Scientist: The target is a bacterial DUF5348 domain-containing protein: MQPLLQPLRIPAGWLVQYNNGLYEIDPNPELVPEADGWWIFKEDMLTLWHERHNRLLDVGWYPEGNLEEGHYGLVMYEGDFTGELLYEFKTRDRTVLVAEIERLLWEVSCT

The starting design, a 72-residue minibinder, is: QTLLERVKDKSLEEIKELLQERYGDDVDVDEVSEDDIYAFPAYDDGEIVYYNAIIKAPDKDGEEANYLFQLN

Backbone model:
Amino acid sequence: MQPLLQPLRIPAGWLVQYNNGLYEIDPNPELVPEADGWWIFKEDMLTLWHERHNRLLDVGWYPEGNLEEGHYGLVMYEGDFTGELLYEFKTRDRTVLVAEIERLLWEVSCT
Amino acid sequence: QTLLERVKDKSLEEIKELLQERYGDDVDVDEVSEDDIYAFPAYDDGEIVYYNAIIKAPDKDGEEANYLFQLN
């Protein structure tokens, strides 16, 4: 199977550094064949960078490939992954994740 | 550039139809032109696997947003 990437609304100022893993499919064993969990629900999903505010937003699934026990992890750093962790959010719900991503992106762009 | 090449593979109308399909009533595609479309590759392990698009368009309330989605 080949799911499509999750559509996102991104306010001005954010650059897409990586978008190759946040798919428009839920972590449901009935929807995801057993063989596909490792590459559909992986740690490297989406990375966005706001140049002006120097914020890095990153999304992944943790633990990788674990549909039953895993979760989306949403983080924001100042600068890059070596910088200060500013936000952390976890959910198994894709709709909740997308809403939180867009809220954070908008919040940064408005400041 | 890569954006121009991806636009050649799909017509402006095809891209607007995809945008409308993915975002439904939340987007107003009537004002979208080629200048509002930015396509770029998605990589996996150094190889291109598909193309993303960022499309600038108003939502149904007239607020401008950038819509990120997979072209192919």
């Amino acid at each position: 199977m080949q799911p499509l990437l999750q559509p996102l609304r991104i306010p001005a100022g954010w650059l897409v550094q990586y978008n190759n893993g946040l798919y428009e499919i839920d972590p449901n064993p009935e929807l995801v064949p057993e063989a596909d969990g490792w590459w559909i629900f992986k740690e490297d999903m989406l990375t966005l960078w706001h140049e002006r505010h120097n914020r890095l937003l990153d999304v992944g699934w943790y633990p990788e490939g674990n549909l039953e026990e895993g979760h989306y992890g949403l983080v924001m750093y100042e600068g890059d992954f070596t910088g200060e962790l500013l936000y952390e959010f976890k959910t198994r719900d894709r709709t909740v994740l997308v809403a939180e991503i867009e809220r954070l992106l908008w919040e940064v762009s408005c400041t | 550039q890569t954006l121009l090449e991806r636009v050649k593979d799909k017509s402006l109308e095809e891209i607007k139809e995809l945008l409308q399909e993915r975002y439904g009533d939340d987007v107003d595609v009537d004002e979208v032109s080629e200048d509002d479309i930015y396509a770029f590759p998605a990589y996996d392990d150094g190889e291109i696997v598909y193309y993303n698009a960022i499309i600038k368009a108003p939502d149904k309330d007239g607020e401008e947003a950038n819509y990120l989605f997979q072209l192919n």

Which site are we considering?

Colleague: The target's stretch from P3 to A12, with V16, N19, N20 and the helical W106. All structures and binding effects here are computed, not measured. The starting design is the current lead, though it has no reliable pose, so its contacts are unknown.

Scientist: Take the binder replacements R22Q, in helix 2, and A42K and L68F, in strands 1 and 3. Would this mutant be preferred over the current lead?

Colleague: No, the lead is predicted to bind better. The mutant's placement is also uncertain, so contacts offer no explanation.

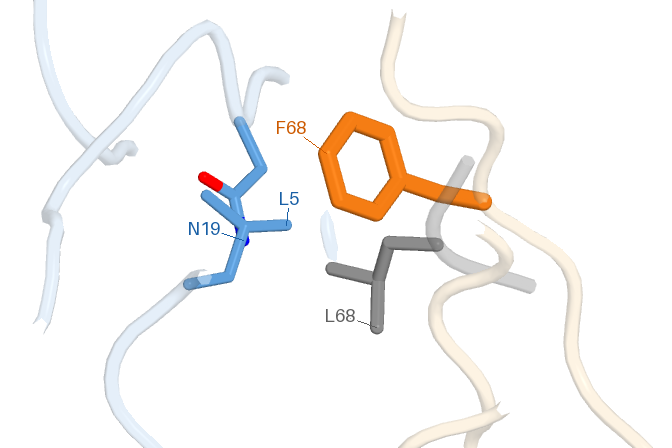
L68F near target L5 and N19, with the old binder laid onto the new pose; old side chains are gray, new ones orange and target residues blue. Dashes in these pictures mark polar contacts in a single prediction; the text counts only contacts that most of the models share.

Scientist: What would you expect from A42N with F69K, in strands 1 and 3?

Colleague: Weaker binding, likely. An aromatic ring gives way to a charge, but without a settled pose I cannot blame either replacement.

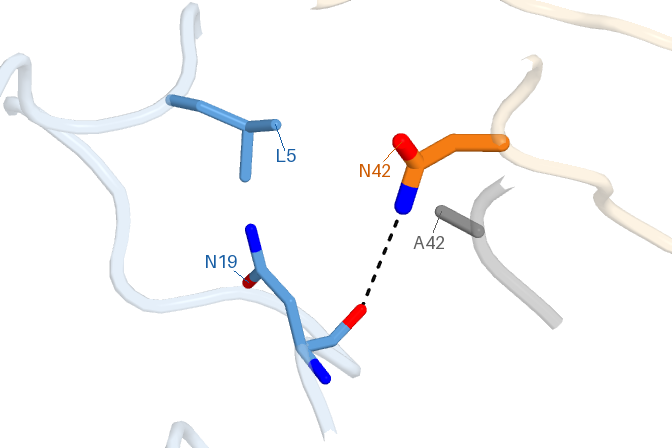
A42N near target L5 and N19.

Scientist: Are Y50R and N52R in strand 2, with L68N, a gain or a loss?

Colleague: A predicted loss. The strands become more charged and less hydrophobic, and the binder's position stays unresolved.

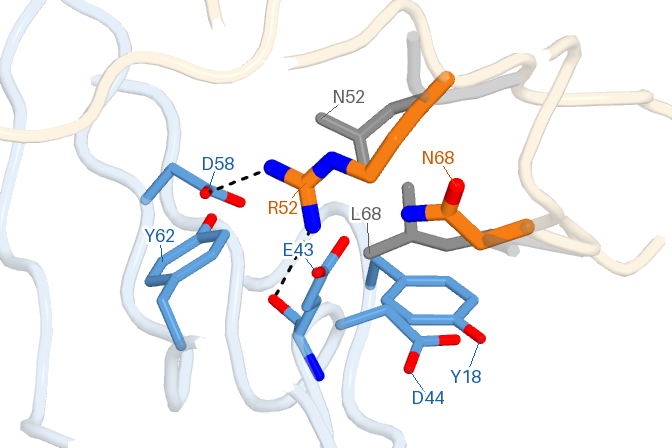
L68N and N52R near target Y18, E43, D44, D58 and Y62, with the old binder laid onto the new pose.

Scientist: If we introduced A42I, plus Y67D and F69Y in strand 3, should the binder improve?

Colleague: No, expect a decline. Aspartate generally suits strands poorly, which may contribute, but no dependable interface emerges.

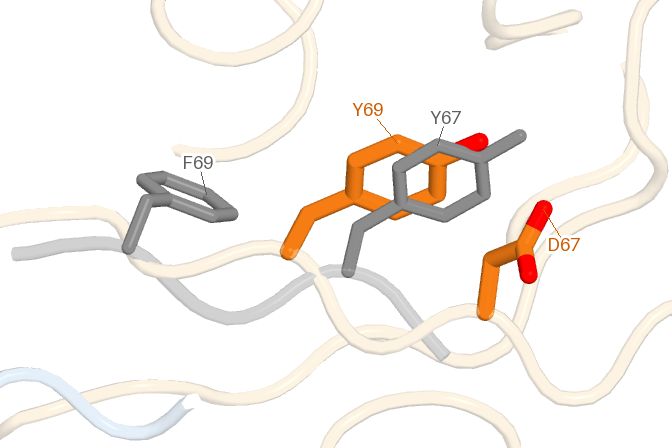
Y67D and F69Y, with the old binder laid onto the new pose and no target residue close enough to draw.

Scientist: Would F40L, Y50N and N66L, one in each strand, beat the current lead?

Colleague: No, the prediction favors the lead. There is still no trustworthy pose to tell us why.

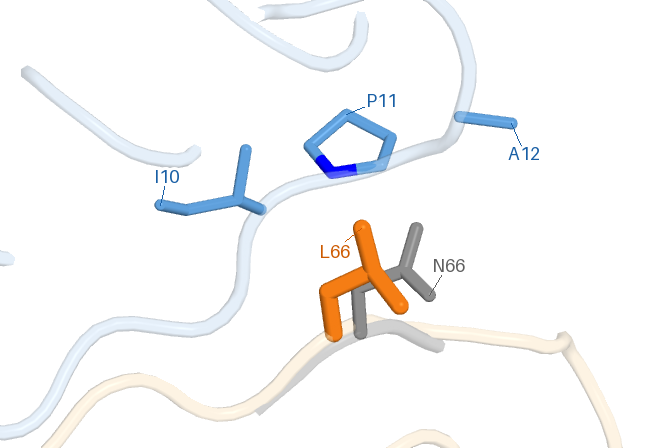
N66L near target I10, P11 and A12.

Scientist: What would you expect from F40Y in strand 1, with F69L and Q70Y in strand 3?

Colleague: Expect roughly unchanged binding, with the placement still uncertain. The lead stays.

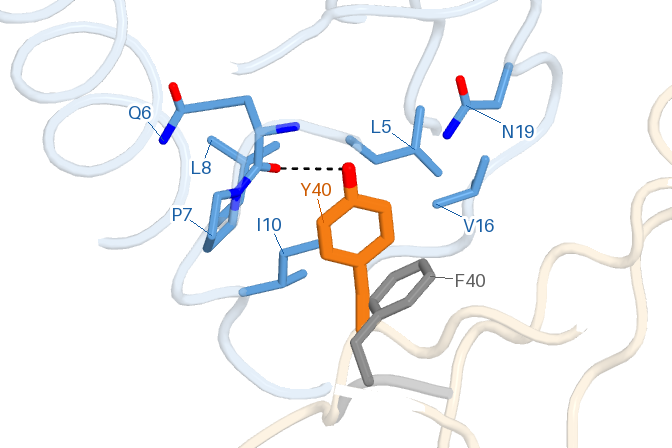
F40Y near target L5 to L8, I10, V16 and N19, with the old binder laid onto the new pose.

Scientist: R22M, N52M and L68I span helix 2 and strands 2 and 3. Gain or loss?

Colleague: A loss, as modelled. Swapping two polar side chains for methionine yields no convincing pose.

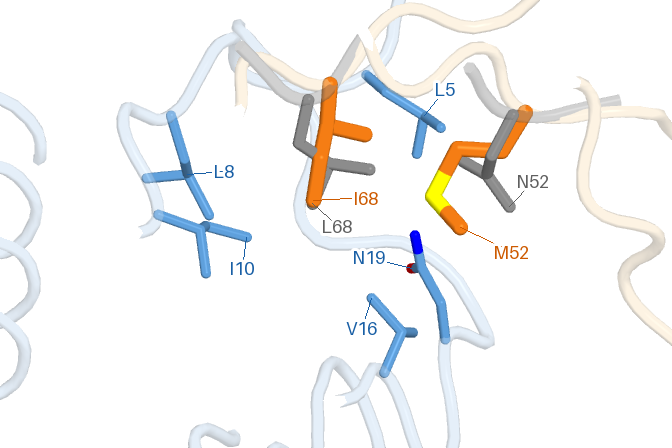
L68I and N52M near target L5, L8, I10, V16 and N19.

Scientist: If we introduced D44S in strand 1, with N52L and L68I, should we expect improvement?

Colleague: No, expect a decline, again without a clear pose. Every mutant altering L68 has fared worse so far, though always alongside other changes.

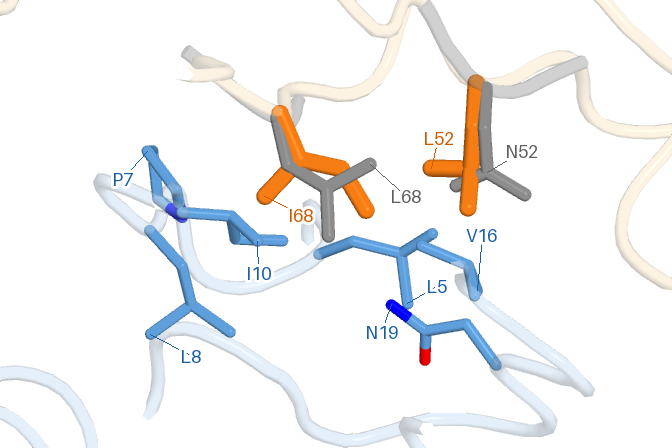
L68I and N52L near target L5, P7, L8, I10, V16 and N19.

Scientist: Would Y23F in helix 2, with Y50N in strand 2, be preferred over the current lead?

Colleague: Yes, it is predicted to bind far better, and both replacements carry forward. A defined pose appears, with binder F23 against target P7 and L8, and binder N50 grazing target L5 and N20. Losing the hydroxyl plausibly lets the ring at 23 settle on that nonpolar patch, while the smaller residue at 50 may relieve crowding. Y50N did not rescue the earlier mutant with F40L and N66L, but neither replacement is seen alone.

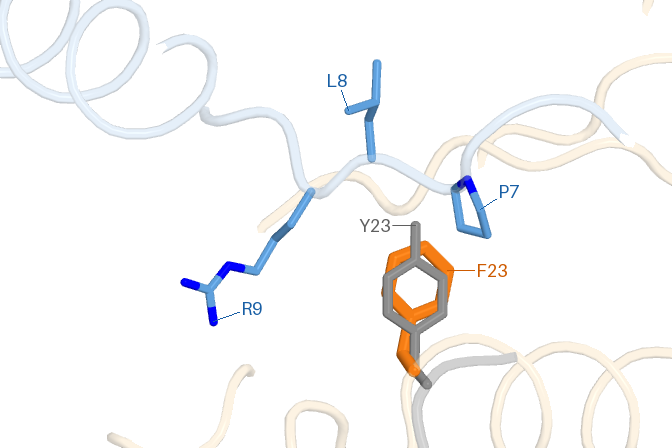
Y23F near target P7, L8 and R9.

Scientist: Next come F23M, A65G and Q70I. F23 rests on target P7 and L8. In strand 3, A65 touches target R9, while Q70 lies against target L4 and L5 and hydrogen-bonds to L5's backbone. What would you expect?

Colleague: Expect much weaker binding. M23 makes no lasting contact, G65 hardly reaches R9, and I70 keeps only the packing on L5. Binder R22 and N66 gain hydrogen bonds to the target backbone, but binder A42 and Y43 lose target N20. Probably the flexible methionine cannot stand in for the ring, and isoleucine's side chain cannot hydrogen-bond as glutamine's does. Glycine may also loosen the strand.

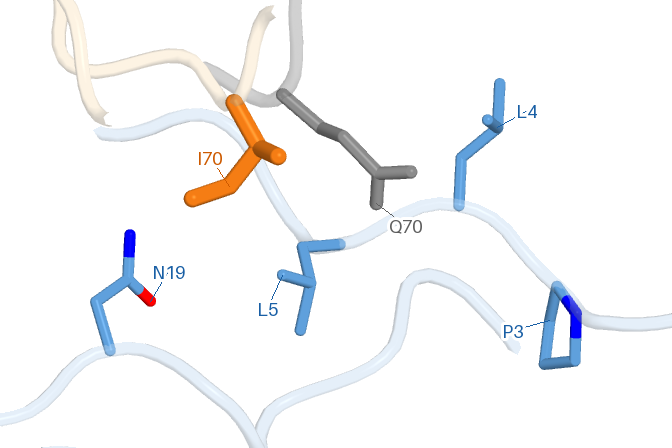
Q70I near target P3, L4, L5 and N19.

Scientist: Consider D26N and Q70R. D26 is a loop residue with no persistent target contact, and Q70 holds target L4 and L5. Gain or loss?

Colleague: A large predicted loss, and the pose becomes unreliable. A long, charged arginine may fit poorly where glutamine both packs and bonds to the backbone, though D26N could contribute.

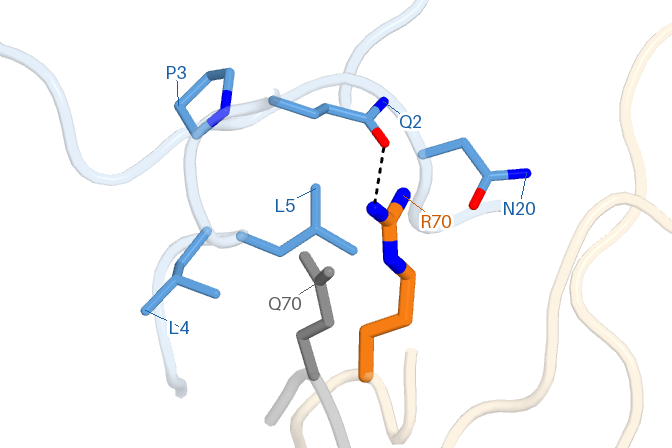
Q70R near target Q2, P3, L4, L5 and N20.

Scientist: N52 hydrogen-bonds to target N19, E64 in strand 3 just brushes target W106, and A65 touches target R9. If we introduced N52Q, E64V and A65V, should the binder improve?

Colleague: Yes, improvement is expected, and all three join the current lead. Q52 keeps the bond to N19, adds one to its backbone, and packs against L5 and N19. The extra methylene seems to give the amide useful reach. V64 still only brushes W106 and V65 stays on R9, but valines favor strands and may stiffen this one. Binder D26 gains a salt bridge with target R9, and N50 a hydrogen bond to target N20, while binder F40 loses target V16, and A42 and Y43 lose N20. The credit cannot be divided.

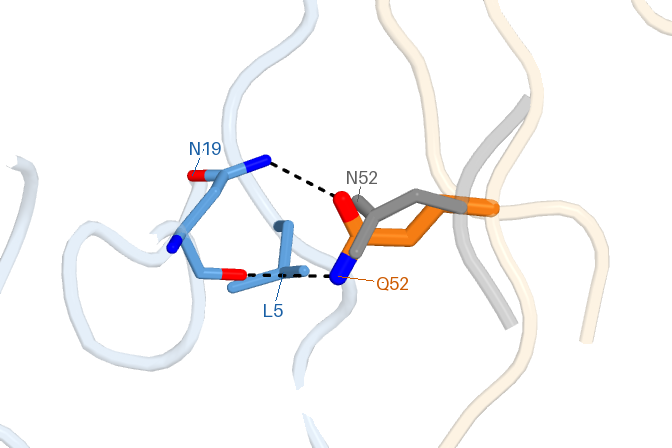
N52Q near target L5 and N19.

Scientist: D26 now pairs with target R9, and binder D44 lightly touches target N20. Would D26K with D44E be preferred?

Colleague: No, neither is predicted to bind better, so the lead stays. K26 touches R9 but puts like charges together. E44 reaches target Y18 and N20, hydrogen-bonding to Y18, and forms a salt bridge with target K42. Binder R22 also pairs with target E24. These gains may offset the lost bridge, or that bridge may matter little.

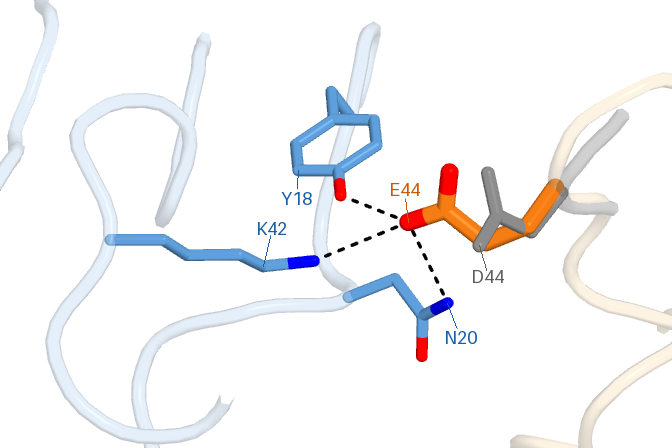
D44E near target Y18, N20 and K42.

Scientist: Binder V7 and E21, in helices 1 and 2, have no regular contact with the target. What would you expect from V7A with E21K?

Colleague: Expect about the same binding, so neither is kept. The new residues also stay off the target, which presumably explains why even a charge reversal is tolerated.

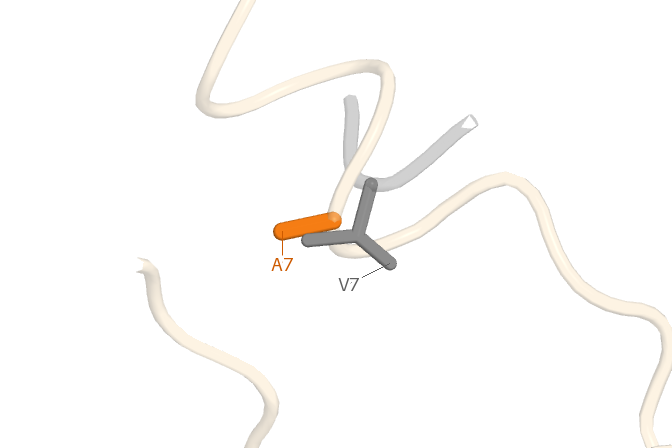
V7A, with no target residue close enough to draw.

Scientist: F23 covers target P7, L8 and R9, and V49 in strand 2 skims target N20. Are F23S and V49L a gain or a loss?

Colleague: A heavy loss, by prediction. L49 packs against N20, and binder Y43's backbone regains its hydrogen bond there, but S23 loses hold of the target. Small, polar serine probably leaves the patch uncovered. With the methionine mutant, this suggests the ring matters, although both carry other replacements.

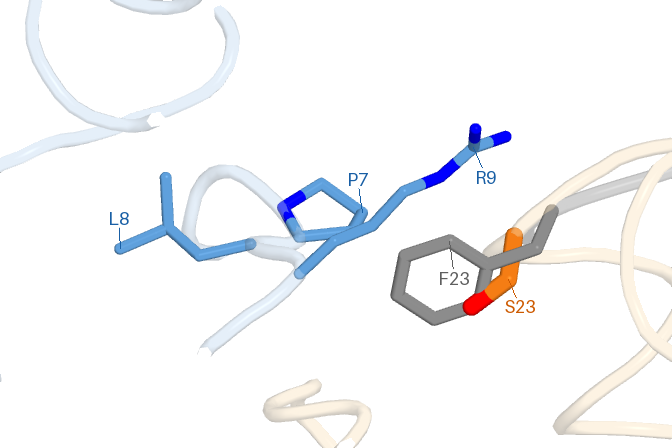
F23S near target P7, L8 and R9.

Scientist: Binder D44 grazes target N20, and V65 touches target R9. L68 pairs backbone to backbone with target L8 and nestles among L8, I10, V16 and N19. If we introduced D44Y, V65A and L68K, should the binder improve?

Colleague: No, expect a steep decline, with no credible pose left. L68K is my main suspect, since it would put a charge into a largely hydrophobic pocket. Alanine at 65 was compatible with the earlier pose, but the tyrosine at 44 could share the blame.

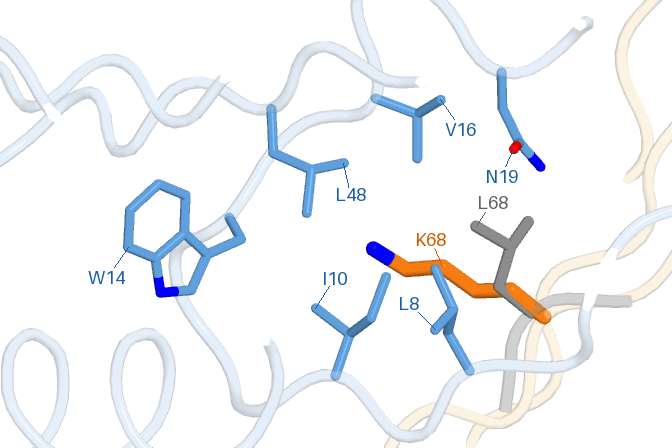
L68K near target L8, I10, W14, V16, N19 and L48, with the mutant laid onto the earlier design's pose.

Scientist: Which design is best overall?

Colleague: The one carrying Y23F, Y50N, N52Q, E64V and A65V, which has a confidently modelled interface and is predicted to bind far better than the start: QTLLERVKDKSLEEIKELLQERFGDDVDVDEVSEDDIYAFPAYDDGEIVNYQAIIKAPDKDGEVVNYLFQLN

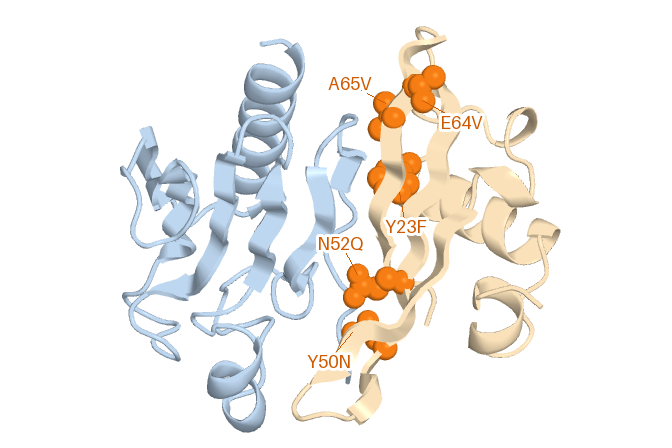
The final complex, with the target pale blue, the binder pale orange and side chains that differ from the start as orange spheres.

Scientist: So what does this target want from a binder?

Colleague: The predictions favor a strand that pairs with the target's own, here through backbone hydrogen bonds from binder N66 to target I10 and from L68 to target L8. They favor leucine at 68 for the hydrophobic pocket, and phenylalanine at 23 over target P7, L8 and R9. Around that core, binder R22 and F69 flank target P7, V65 and Y67 lie against target R9, and E63 meets target W106.

The edges favor neutral amides of the right length: Q70 for the backbone of target L5, Q52 for target N19, and N50 for target N20. Aspartate at 26 complements target R9, but appears replaceable when 44 also changes.

The predictions argue against losing the ring at 23, putting a charge at 68, or trading Q70 for isoleucine or arginine. Those replacements all came in combinations, so each rule remains an inference.